The site on this bacterial TusA family sulfurtransferase poses a mixed chemical problem. Leucine, isoleucine, proline and tryptophan offer a greasy surface, but an antibody covering it must also accommodate loop backbone and charges of both signs.

The target sequence is: MSSPGETTLDTRGLLCPQPIIDLASALGQLAVGEEILILSDDMAFELDLRAWCAGTGHELLDLTSEGPVYRARVRKQARG

The starting antibody Fv is: VH: EVQLVESGGGVVQPGGSLRLSCVASGFTVSKSEMNWVRQAPGKGLEWVAFVWFEVDEEYYAESVRGRFTISRDDSKNTVFLQMDSLRPEDTAIYYCAKDEILRGRRSAAIGLAHWGQGTLVTVSS VL: QSALTQPASVSGSPGQSITISCTGTSSDVGRLRFVSWYRQHPGEAPKAIIFDASKRPSGISNRFSGSKFGNTASLTISGLQAEDEADYYCAADILLIAWLFGGGTKVTVL

Folding the sequences together gives this model.
């Protein structure tokens, strides 16, 4: 479930690396501290997202799955 | 036609500074993913830095972090690499390169599709 | 440090096929679908020849093909010609954060 005012990005049906490319582009439209909810059903998504957040410094707030669908919340951080 | 032209290389002493330029044509640097890649004499390719200005993302190789900084001048469609505290191991030909994203129906492919001819940086006493 | 392993050199006779390997480490999570290949003639800038392990950019001869299996990507040059004598590098895109290059392979045409 997304929070009121939260940006939601649905990348279900897309394969790596496309969900991460779309996330990066969407985060570019947000101010530092804003959050995005991203959905994906790509099998590699959890690994890709954790690696991407660790490398970029954006904060992975929450990552859950229900069936084949991942739901993740990412907070935009300032460049390190 | 995409073209990249690097300039600004030269000879400096250790601890010195240089600013490299990469003038682009055929695309807009402010909307592109760009890289700096270097090659020491007789050695292989080494990634140095990545920038995607549109989404405010930039990253540096550990060997240059804190010493090198990317910037741009949109009026001249130019990317810069400011290199400070230079060391002898920074001696190399420096290339700028543009990523190309080949989008398919469900996925994308990424590669360094366009390269400049490079500019030589020599750091020696 | 470079984590992609390539043989230092490969040689072949004109008309033969050769294959260059590129093996990733577990630290790059084996995501070789992002592997690309670059050819560099002496004194020249690198030129992209394969994207995404197997796709050729426009203008690249179909003598160049790429493949992957497990944690290894391969570049095959069929119908080897003198002009194929060059250095060849594989590179992996690390999820839009960085590029990781192999050490390069010198191809000699005998």
């Amino acid at each position: 479930m997304s929070s009121p005012g939260e940006t939601t990005l649905d990348t279900r049906g897309l394969l790596c690396p496309q969900p991460i490319i779309d996330l990066a582009s969407a985060l570019g439209q947000l101010a530092v501290g804003e959050e995005i909810l991203i959905l994906s059903d790509d099998m590699a998504f959890e690994l890709d997202l954790r690696a991407w957040c660790a490398g970029t410094g954006h904060e992975l707030l929450d990552l859950t799955s229900e069936g084949p669908v991942y739901r993740a919340r990412v907070r935009k951080q300032a460049r390190g | 036609e995409v073209q990249l032209v690097e300039s600004g290389g030269g000879v400096v002493q250790p601890g010195g500074s240089l600013r490299l330029s990469c003038v682009a044509s055929g695309f807009t640097v402010s909307k592109s993913e760009m890289n700096w890649v270097r090659q020491a004499p007789g050695k292989g390719l080494e990634w140095v830095a990545f920038v995607w200005f549109e989404v405010d993302e930039e990253y540096y190789a550990e060997s240059v972090r804190g010493r090198f900084t990317i910037s741009r001048d949109d009026s001249k469609n130019t990317v810069f690499l400011q290199m400070d505290s230079l060391r002898p191991e920074d001696t190399a030909i420096y290339y700028c390169a543009k990523d190309e994203i080949l989008r398919g129906r469900r996925s994308a492919a990424i590669g360094l599709a366009h390269w400049g001819q490079g500019t030589l940086v020599t750091v020696s006493s | 440090q470079s984590a992609l392993t390539q043989p230092a050199s490969v040689s072949g006779s004109p008309g033969q096929s050769i294959t260059i390997s590129c093996t990733g480490t577990s630290s790059d999570v084996g995501r070789l679908r992002f592997v690309s290949w670059y050819r560099q003639h002496p004194g020249e800038a690198p030129k992209a020849i394969i994207f995404d392990a197997s796709k050729r950019p426009s203008g690249i001869s179909n003598r160049f093909s790429g493949s992957k299996f497990g944690n290894t990507a391969s570049l095959t040059i069929s119908g080897l010609q003198a002009e194929d004598e060059a250095d060849y590098y594989c590179a992996a895109d690390i999820l839009l954060i960085a590029w990781l290059f192999g050490g390069g392979t010198k191809v000699t045409v005998l």

All the structures and effects here are computed, with each outcome judged at a predicted interface rather than measured. H: and L: mark the heavy and light chains, numbered sequentially, and residues without a prefix belong to the target. Each mutant is compared with the parent sequence, the best design up to that point.

The first mutant is H:Y59I + H:S107D + L:F34D + L:L95I. H:Y59 rests on T56, H:S107 grazes L15 and Q18, L:F34 covers C16 and P17, and L:L95 lies against D48 with a backbone hydrogen bond to W52. The short version: better predicted binding, and this becomes the parent sequence. H:I59, H:D107 and L:D34 make only glancing contacts, while L:I95 gives up the hydrogen bond but fits against I20, D48 and W52. That broader nonpolar contact may help, though the four changes cannot be separated.

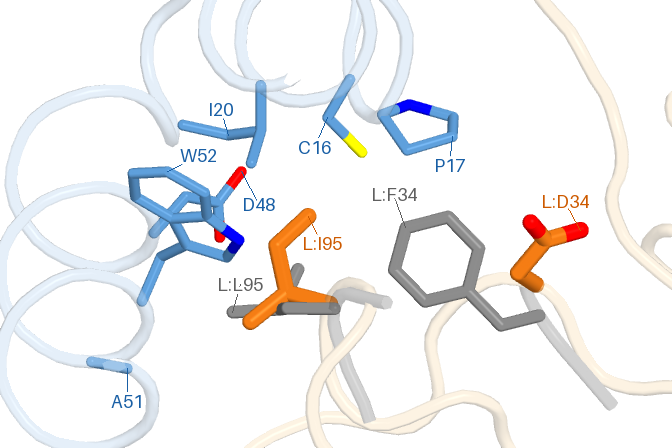
L:L95I and L:F34D near C16, P17, I20, D48 and W52, with old side chains gray, new ones orange and target residues blue. Throughout, dashed lines are the polar contacts of just the one model drawn; the description keeps to bonds found in a majority of the models.

Next is H:R106H + H:I110M + L:R33V + L:I97Q. H:R106 hydrogen-bonds to the G13 and L15 backbones, H:I110 touches I21, L:R33 meets C16 and pairs with D48, and L:I97 sits against W52 and G55. Introducing these changes sharply lowers predicted affinity. No reliable placement emerges, perhaps because losing both arginines and putting an amide beside W52 disturbs too much at once.

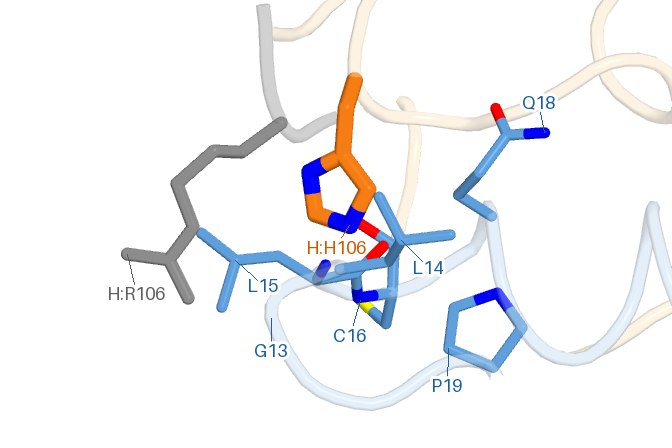
H:R106H, overlaid on the parent's pose, near G13, L14, L15 and C16.

H:A109S adds a hydroxyl to a CDR-H3 residue with no steady target contact. The predicted effect is that binding gets weaker. The serine makes no lasting contact either, but H:E57 loses its packing against T56, H:R106 loses its bond to G13, and H:V55 shifts from G28 to S25. I suspect an indirect effect through loop shape.

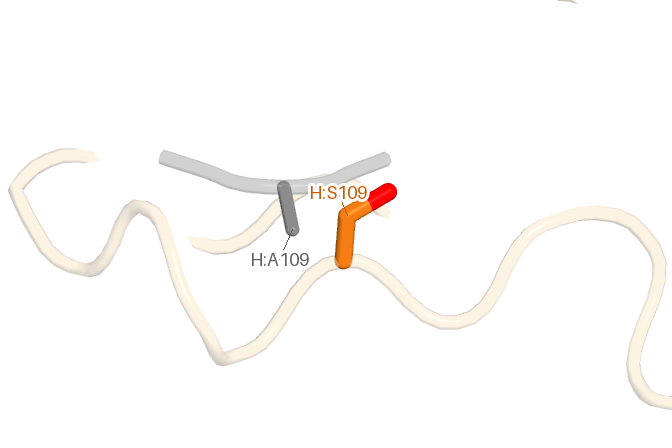
H:A109S, with no target residue close enough to draw.

In H:V55G + L:D34E + L:I95V, the outgoing H:V55 touches G28, L:D34 brushes P17, and L:I95 contacts I20, D48 and W52. With these changes, the binder is expected to grip much worse. The complex is too uncertain to read, but shrinking two aliphatic side chains plausibly removes useful packing.

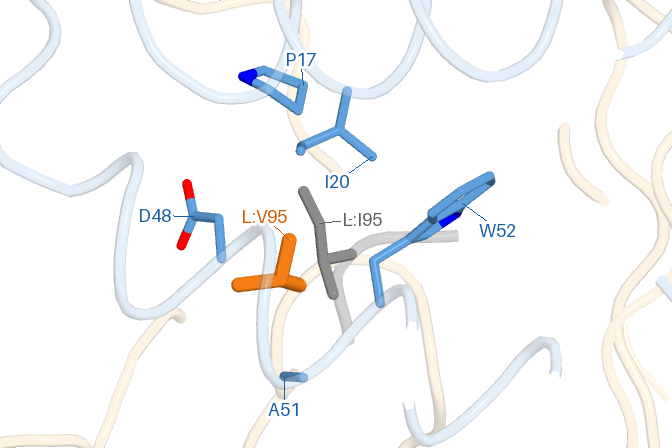
L:I95V near P17, I20, D48 and W52.

H:E57D + H:D99R + H:A108S shortens a glutamate that touches T56 and hydrogen-bonds to H58. H:D99 has no regular target partner, and H:A108 skims P17, Q18 and I21. The combination greatly weakens modelled binding and leaves no trustworthy pose. Aspartate may fall short of H58, or the charge reversal may unsettle CDR-H3.

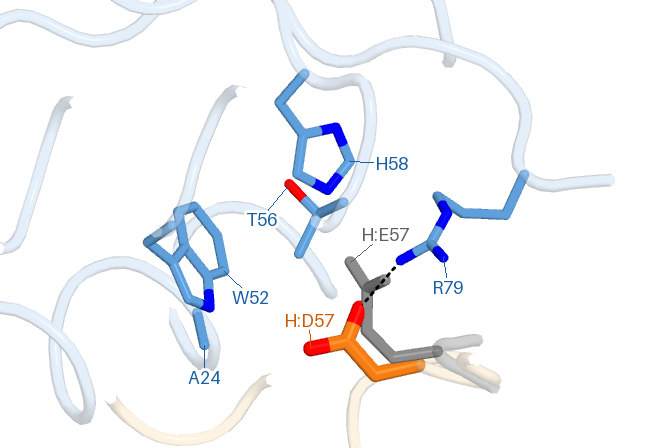
H:E57D near T56, H58 and R79.

H:E58V + L:I97E replaces a salt-bridge partner of R79 and the isoleucine against W52 and G55. My guess from the prediction is that this weakens binding severely. The antibody finds no convincing position, and both changes look mismatched: valine cannot pair with arginine, and a carboxylate is costly to bury against tryptophan.

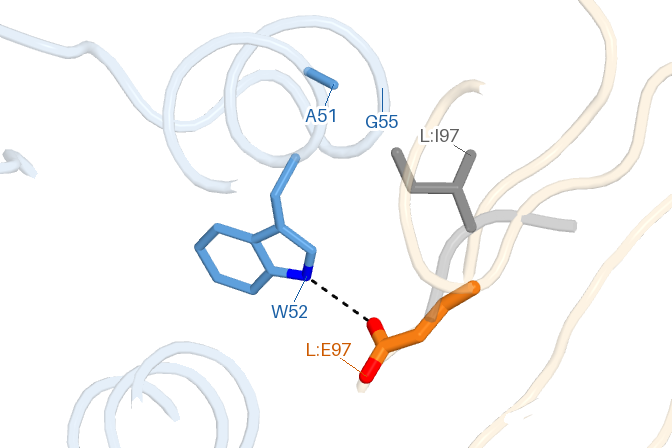
L:I97E near A51, W52 and G55.

H:R106V + L:D34I alters the arginine that holds G13 and L15, and the aspartate just reaching P17. The short version: about the same predicted binding, so the parent sequence stays. H:V106 loses the G13 bond but keeps the packing and backbone bond with L15, the latter needing no particular side chain. L:I34 settles against C16 and P17, so gains and losses may cancel.

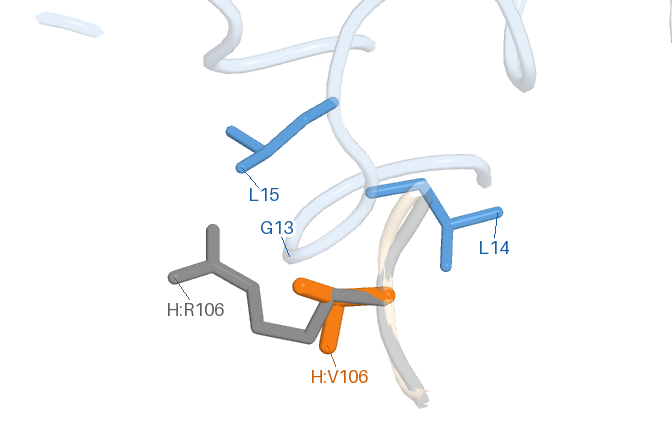
H:R106V near G13, L14 and L15.

In H:I101L + H:D107N + L:D34F + L:L96G, the first three positions start with light contacts: H:I101 to I21, H:D107 to L15, C16 and Q18, and L:D34 to P17. L:L96 sits firmly against I20 and I21. Introducing the set lowers predicted affinity drastically, with no dependable pose. Glycine, which would leave a hole beside the two target isoleucines, is my main suspect.

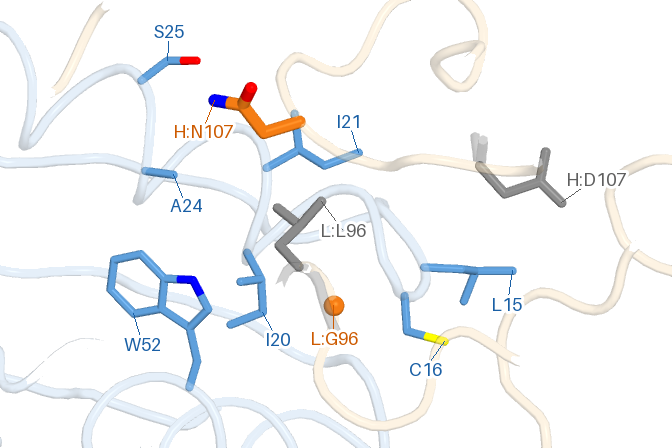
H:D107N and L:L96G, overlaid on the parent's pose, near L15, C16, I20 and I21.

H:R103H + H:I110P + L:I95L changes an arginine grazing Q18 and I21, an isoleucine on I21, and the isoleucine spanning I20, D48 and W52. The predicted effect is that binding gets weaker. Neither new heavy-chain residue holds the target, L:L95 keeps only D48, and H:R106 loses its bonds to G13 and L15. Proline may distort CDR-H3, and leucine again seems a poorer fit at L:95.

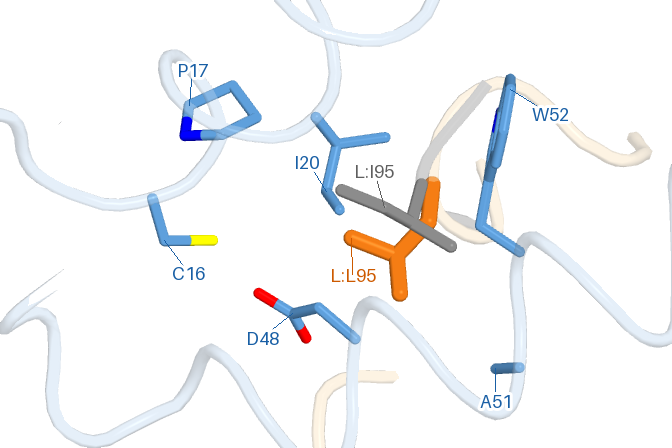
L:I95L near P17, I20, D48 and W52.

H:D107N + L:L96F neutralizes the aspartate skirting L15, C16 and Q18 and enlarges the leucine on I20 and I21. With this pair, the modelled binder grips worse. H:N107 closes up to L15, but L:F96 retains only I21, and H:I110 loses I21. A flat ring may suit this surface less well than a branched chain.

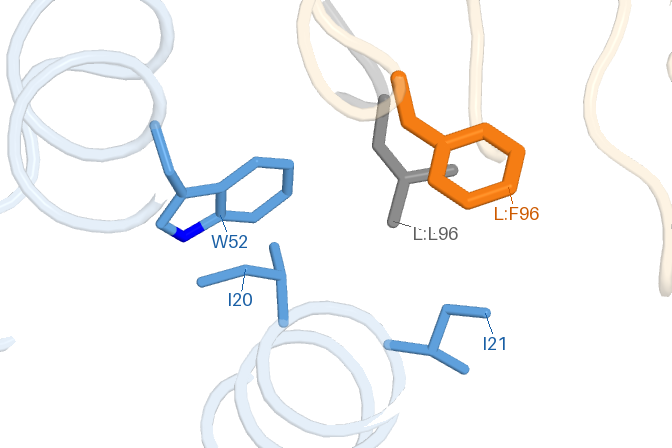
L:L96F near I20, I21 and W52.

H:R106T + L:L96I returns to the arginine on G13 and L15 and the leucine on I20 and I21. The pair weakens predicted binding. H:T106 keeps only the backbone bond to L15, while L:I96 adds W52 to its contacts and L:I97 slips off G55. Since valine at H:106 preserved the L15 packing in a tolerated mutant, losing it may be part of the cost.

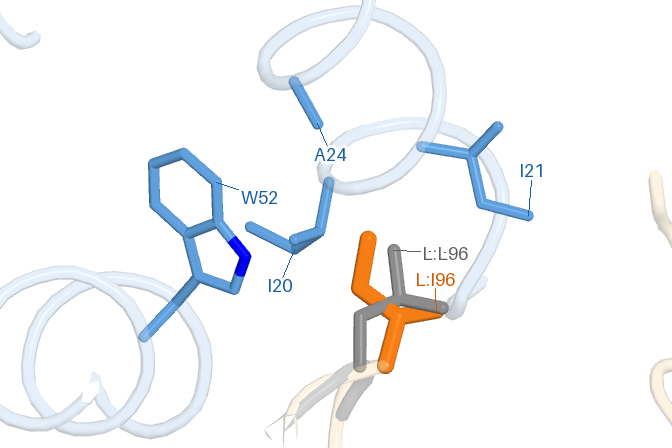
L:L96I near I20, I21, A24 and W52.

H:E58D + H:I59E + H:R103P involves the glutamate paired with R79, an isoleucine brushing G55 and T56, and the arginine near Q18 and I21. My guess, based on the computed outcome, is that this weakens binding greatly, and no pose can be trusted. A shorter reach to R79, an extra charge or a proline-constrained loop could each be responsible.

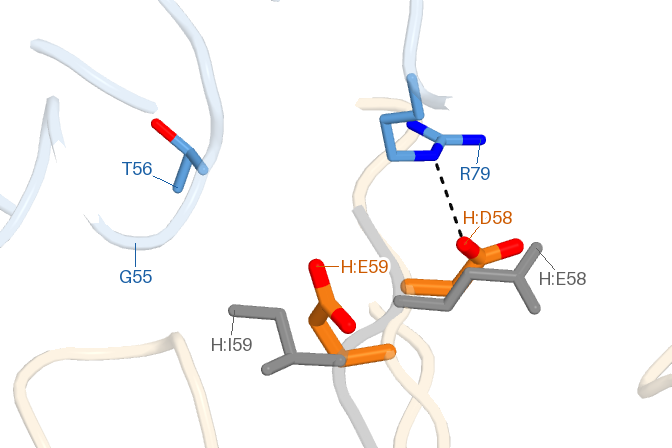
H:E58D and H:I59E near G55, T56 and R79.

H:G111Y puts a large ring at a CDR-H3 position that makes no consistent target contact. The short version: better predicted binding, and the tyrosine joins the parent sequence. It also stays off the target. H:V55 gains A24 and H:A108 gains P17, while H:R106 and H:I110 lose packing against L15 and I21, respectively. That trade does not clearly explain the gain, though tyrosine may brace the loop.

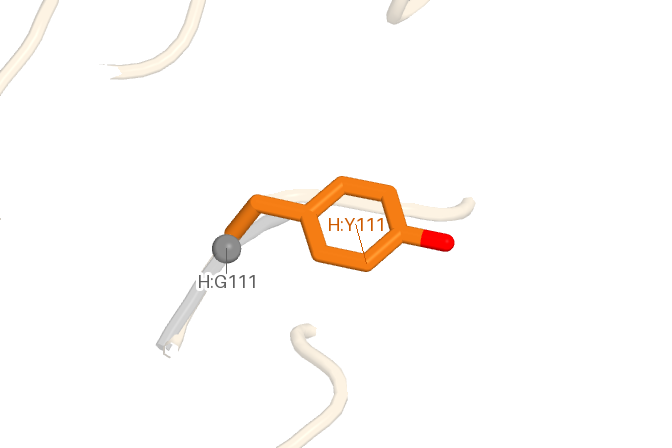
H:G111Y, with no target residue within drawing range.

L:R33I removes an arginine that, in this parent sequence, lies against C16 and hydrogen-bonds to its backbone. Introducing it lowers predicted affinity. Isoleucine makes no steady contact, and because the change stands alone, it is good evidence that this position wants a long hydrogen-bond donor.

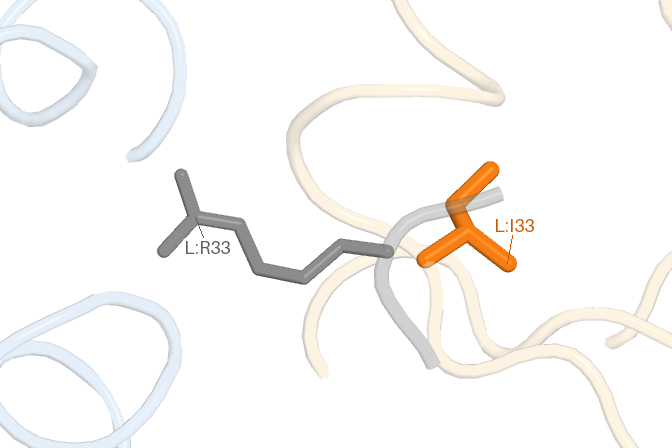
L:R33I, with the old binder overlaid on the new pose and no target residue close enough to draw.

L:R33M + L:L96Y changes the same arginine at C16 and the leucine now touching I21. The expected effect is that binding weakens. L:M33 fails to hold the target, L:Y96 keeps I21, and L:I97 picks up A51. Methionine has length but no donor, which fits the previous result, although the tyrosine may share the blame.

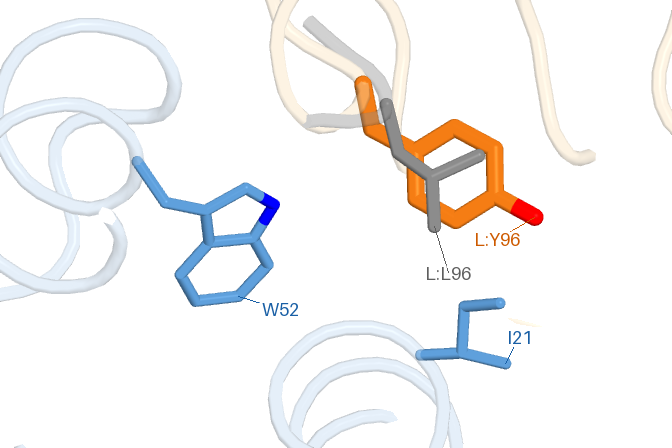
L:L96Y near I21 and W52.

H:D56F + L:R33K swaps an aspartate loosely touching R79 and, again, the arginine bonded to C16. With these, the binder is predicted to grip worse. H:F56 only grazes G28 and K76, L:K33 touches C16 without the hydrogen bond, and the salt bridge from L:R31 to D48 disappears. Positive charge alone may not replace arginine's geometry, but removing the acid near R79 could also matter.

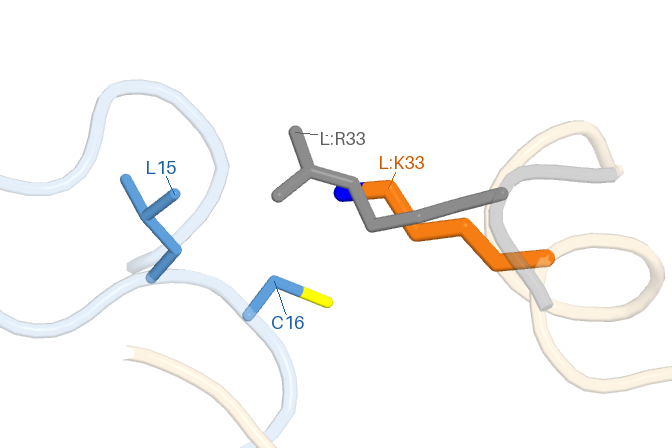
L:R33K near L15 and C16.

In H:E33I + H:R103Q + L:V29I, only H:R103 starts with a steady target contact, now a salt bridge to D22. The trio strengthens modelled binding and becomes the parent sequence. H:Q103 hydrogen-bonds to Q18, while both isoleucines stay clear of the target. H:W52 gains I21, L:I97 gains A51, and L:I95 trades the target's W52 for P17, though L:R33 loses its packing against C16. The amide pairing or a subtle reseating of the loops could account for the gain.

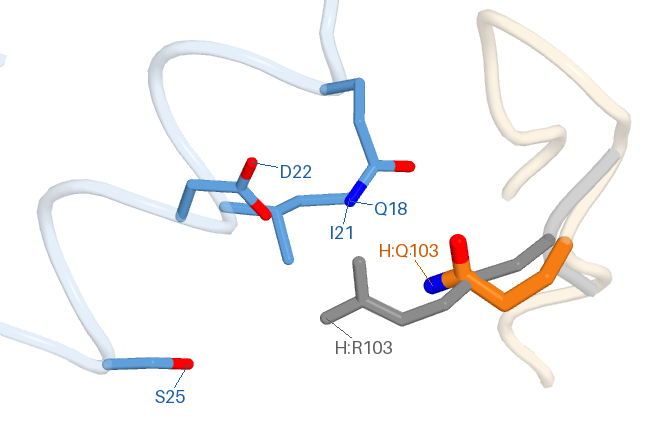
H:R103Q near Q18, I21, D22 and S25.

H:D99Q + H:A109S changes two CDR-H3 residues, neither in regular contact with the target. My guess, following the prediction, is that this strengthens binding, and both are kept. Neither new residue engages the target, but H:I101 now presses against I21, suggesting a shift in the loop. H:A109S was unfavorable alone in an earlier parent sequence, so either H:D99Q outweighs it or its effect depends on context.

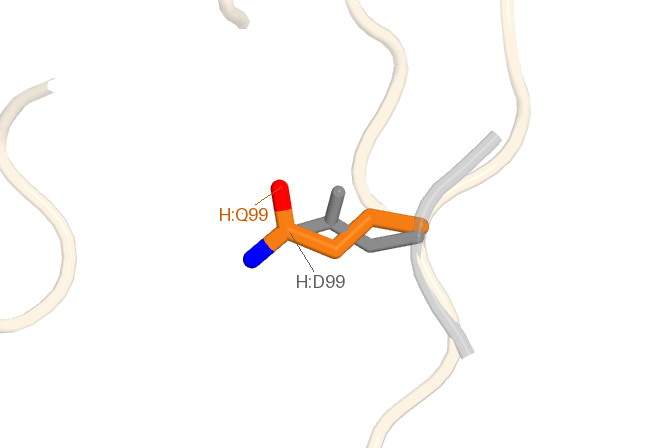
H:D99Q, with no target residue near enough to show.

This last mutant is the best overall, with a confidently modelled interface and far better predicted binding than the start. It carries H:E33I + H:Y59I + H:D99Q + H:R103Q + H:S107D + H:A109S + H:G111Y + L:V29I + L:F34D + L:L95I.

Its sequence is: VH: EVQLVESGGGVVQPGGSLRLSCVASGFTVSKSIMNWVRQAPGKGLEWVAFVWFEVDEEIYAESVRGRFTISRDDSKNTVFLQMDSLRPEDTAIYYCAKQEILQGRRDASIYLAHWGQGTLVTVSS VL: QSALTQPASVSGSPGQSITISCTGTSSDIGRLRDVSWYRQHPGEAPKAIIFDASKRPSGISNRFSGSKFGNTASLTISGLQAEDEADYYCAADIILIAWLFGGGTKVTVL

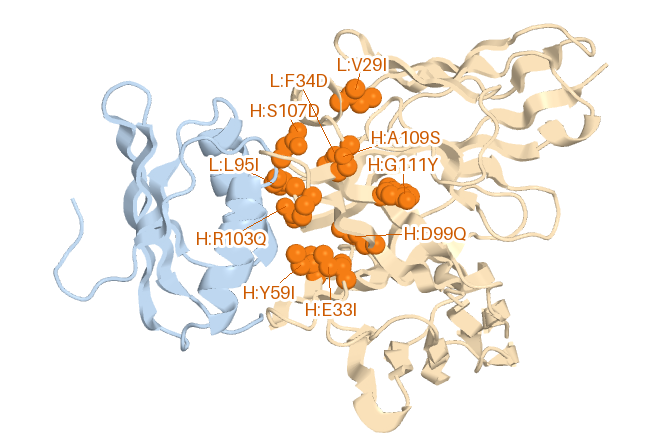
The whole final complex, with the target pale blue, the binder pale orange and side chains that differ from the start as orange spheres.

For this target, the predictions favor a nonpolar center. Branched aliphatic side chains at L:I95, L:L96 and L:I97 cover P17, I20, I21, A51 and W52, with H:W52, H:V55 and H:I101 closing around I21 and A24. Around that center they favor well-placed polar partners: arginine at L:33 for the C16 backbone and at L:31 for D48, acids at H:56 and H:58 for R79, glutamate at H:57 for H58, and glutamine at H:103 for Q18. H:106 offers its backbone to L15, ideally with a side chain that also lies against it. CDR-H3 positions off the interface, especially H:111, can improve predicted binding too.

The clearest thing to avoid is replacing L:R33. On the weaker evidence of combined changes, the predictions also disfavor shrinking the CDR-L3 side chains, rings at L:96, polar residues at L:97, shortened glutamates in CDR-H2, and prolines at H:103 or H:110.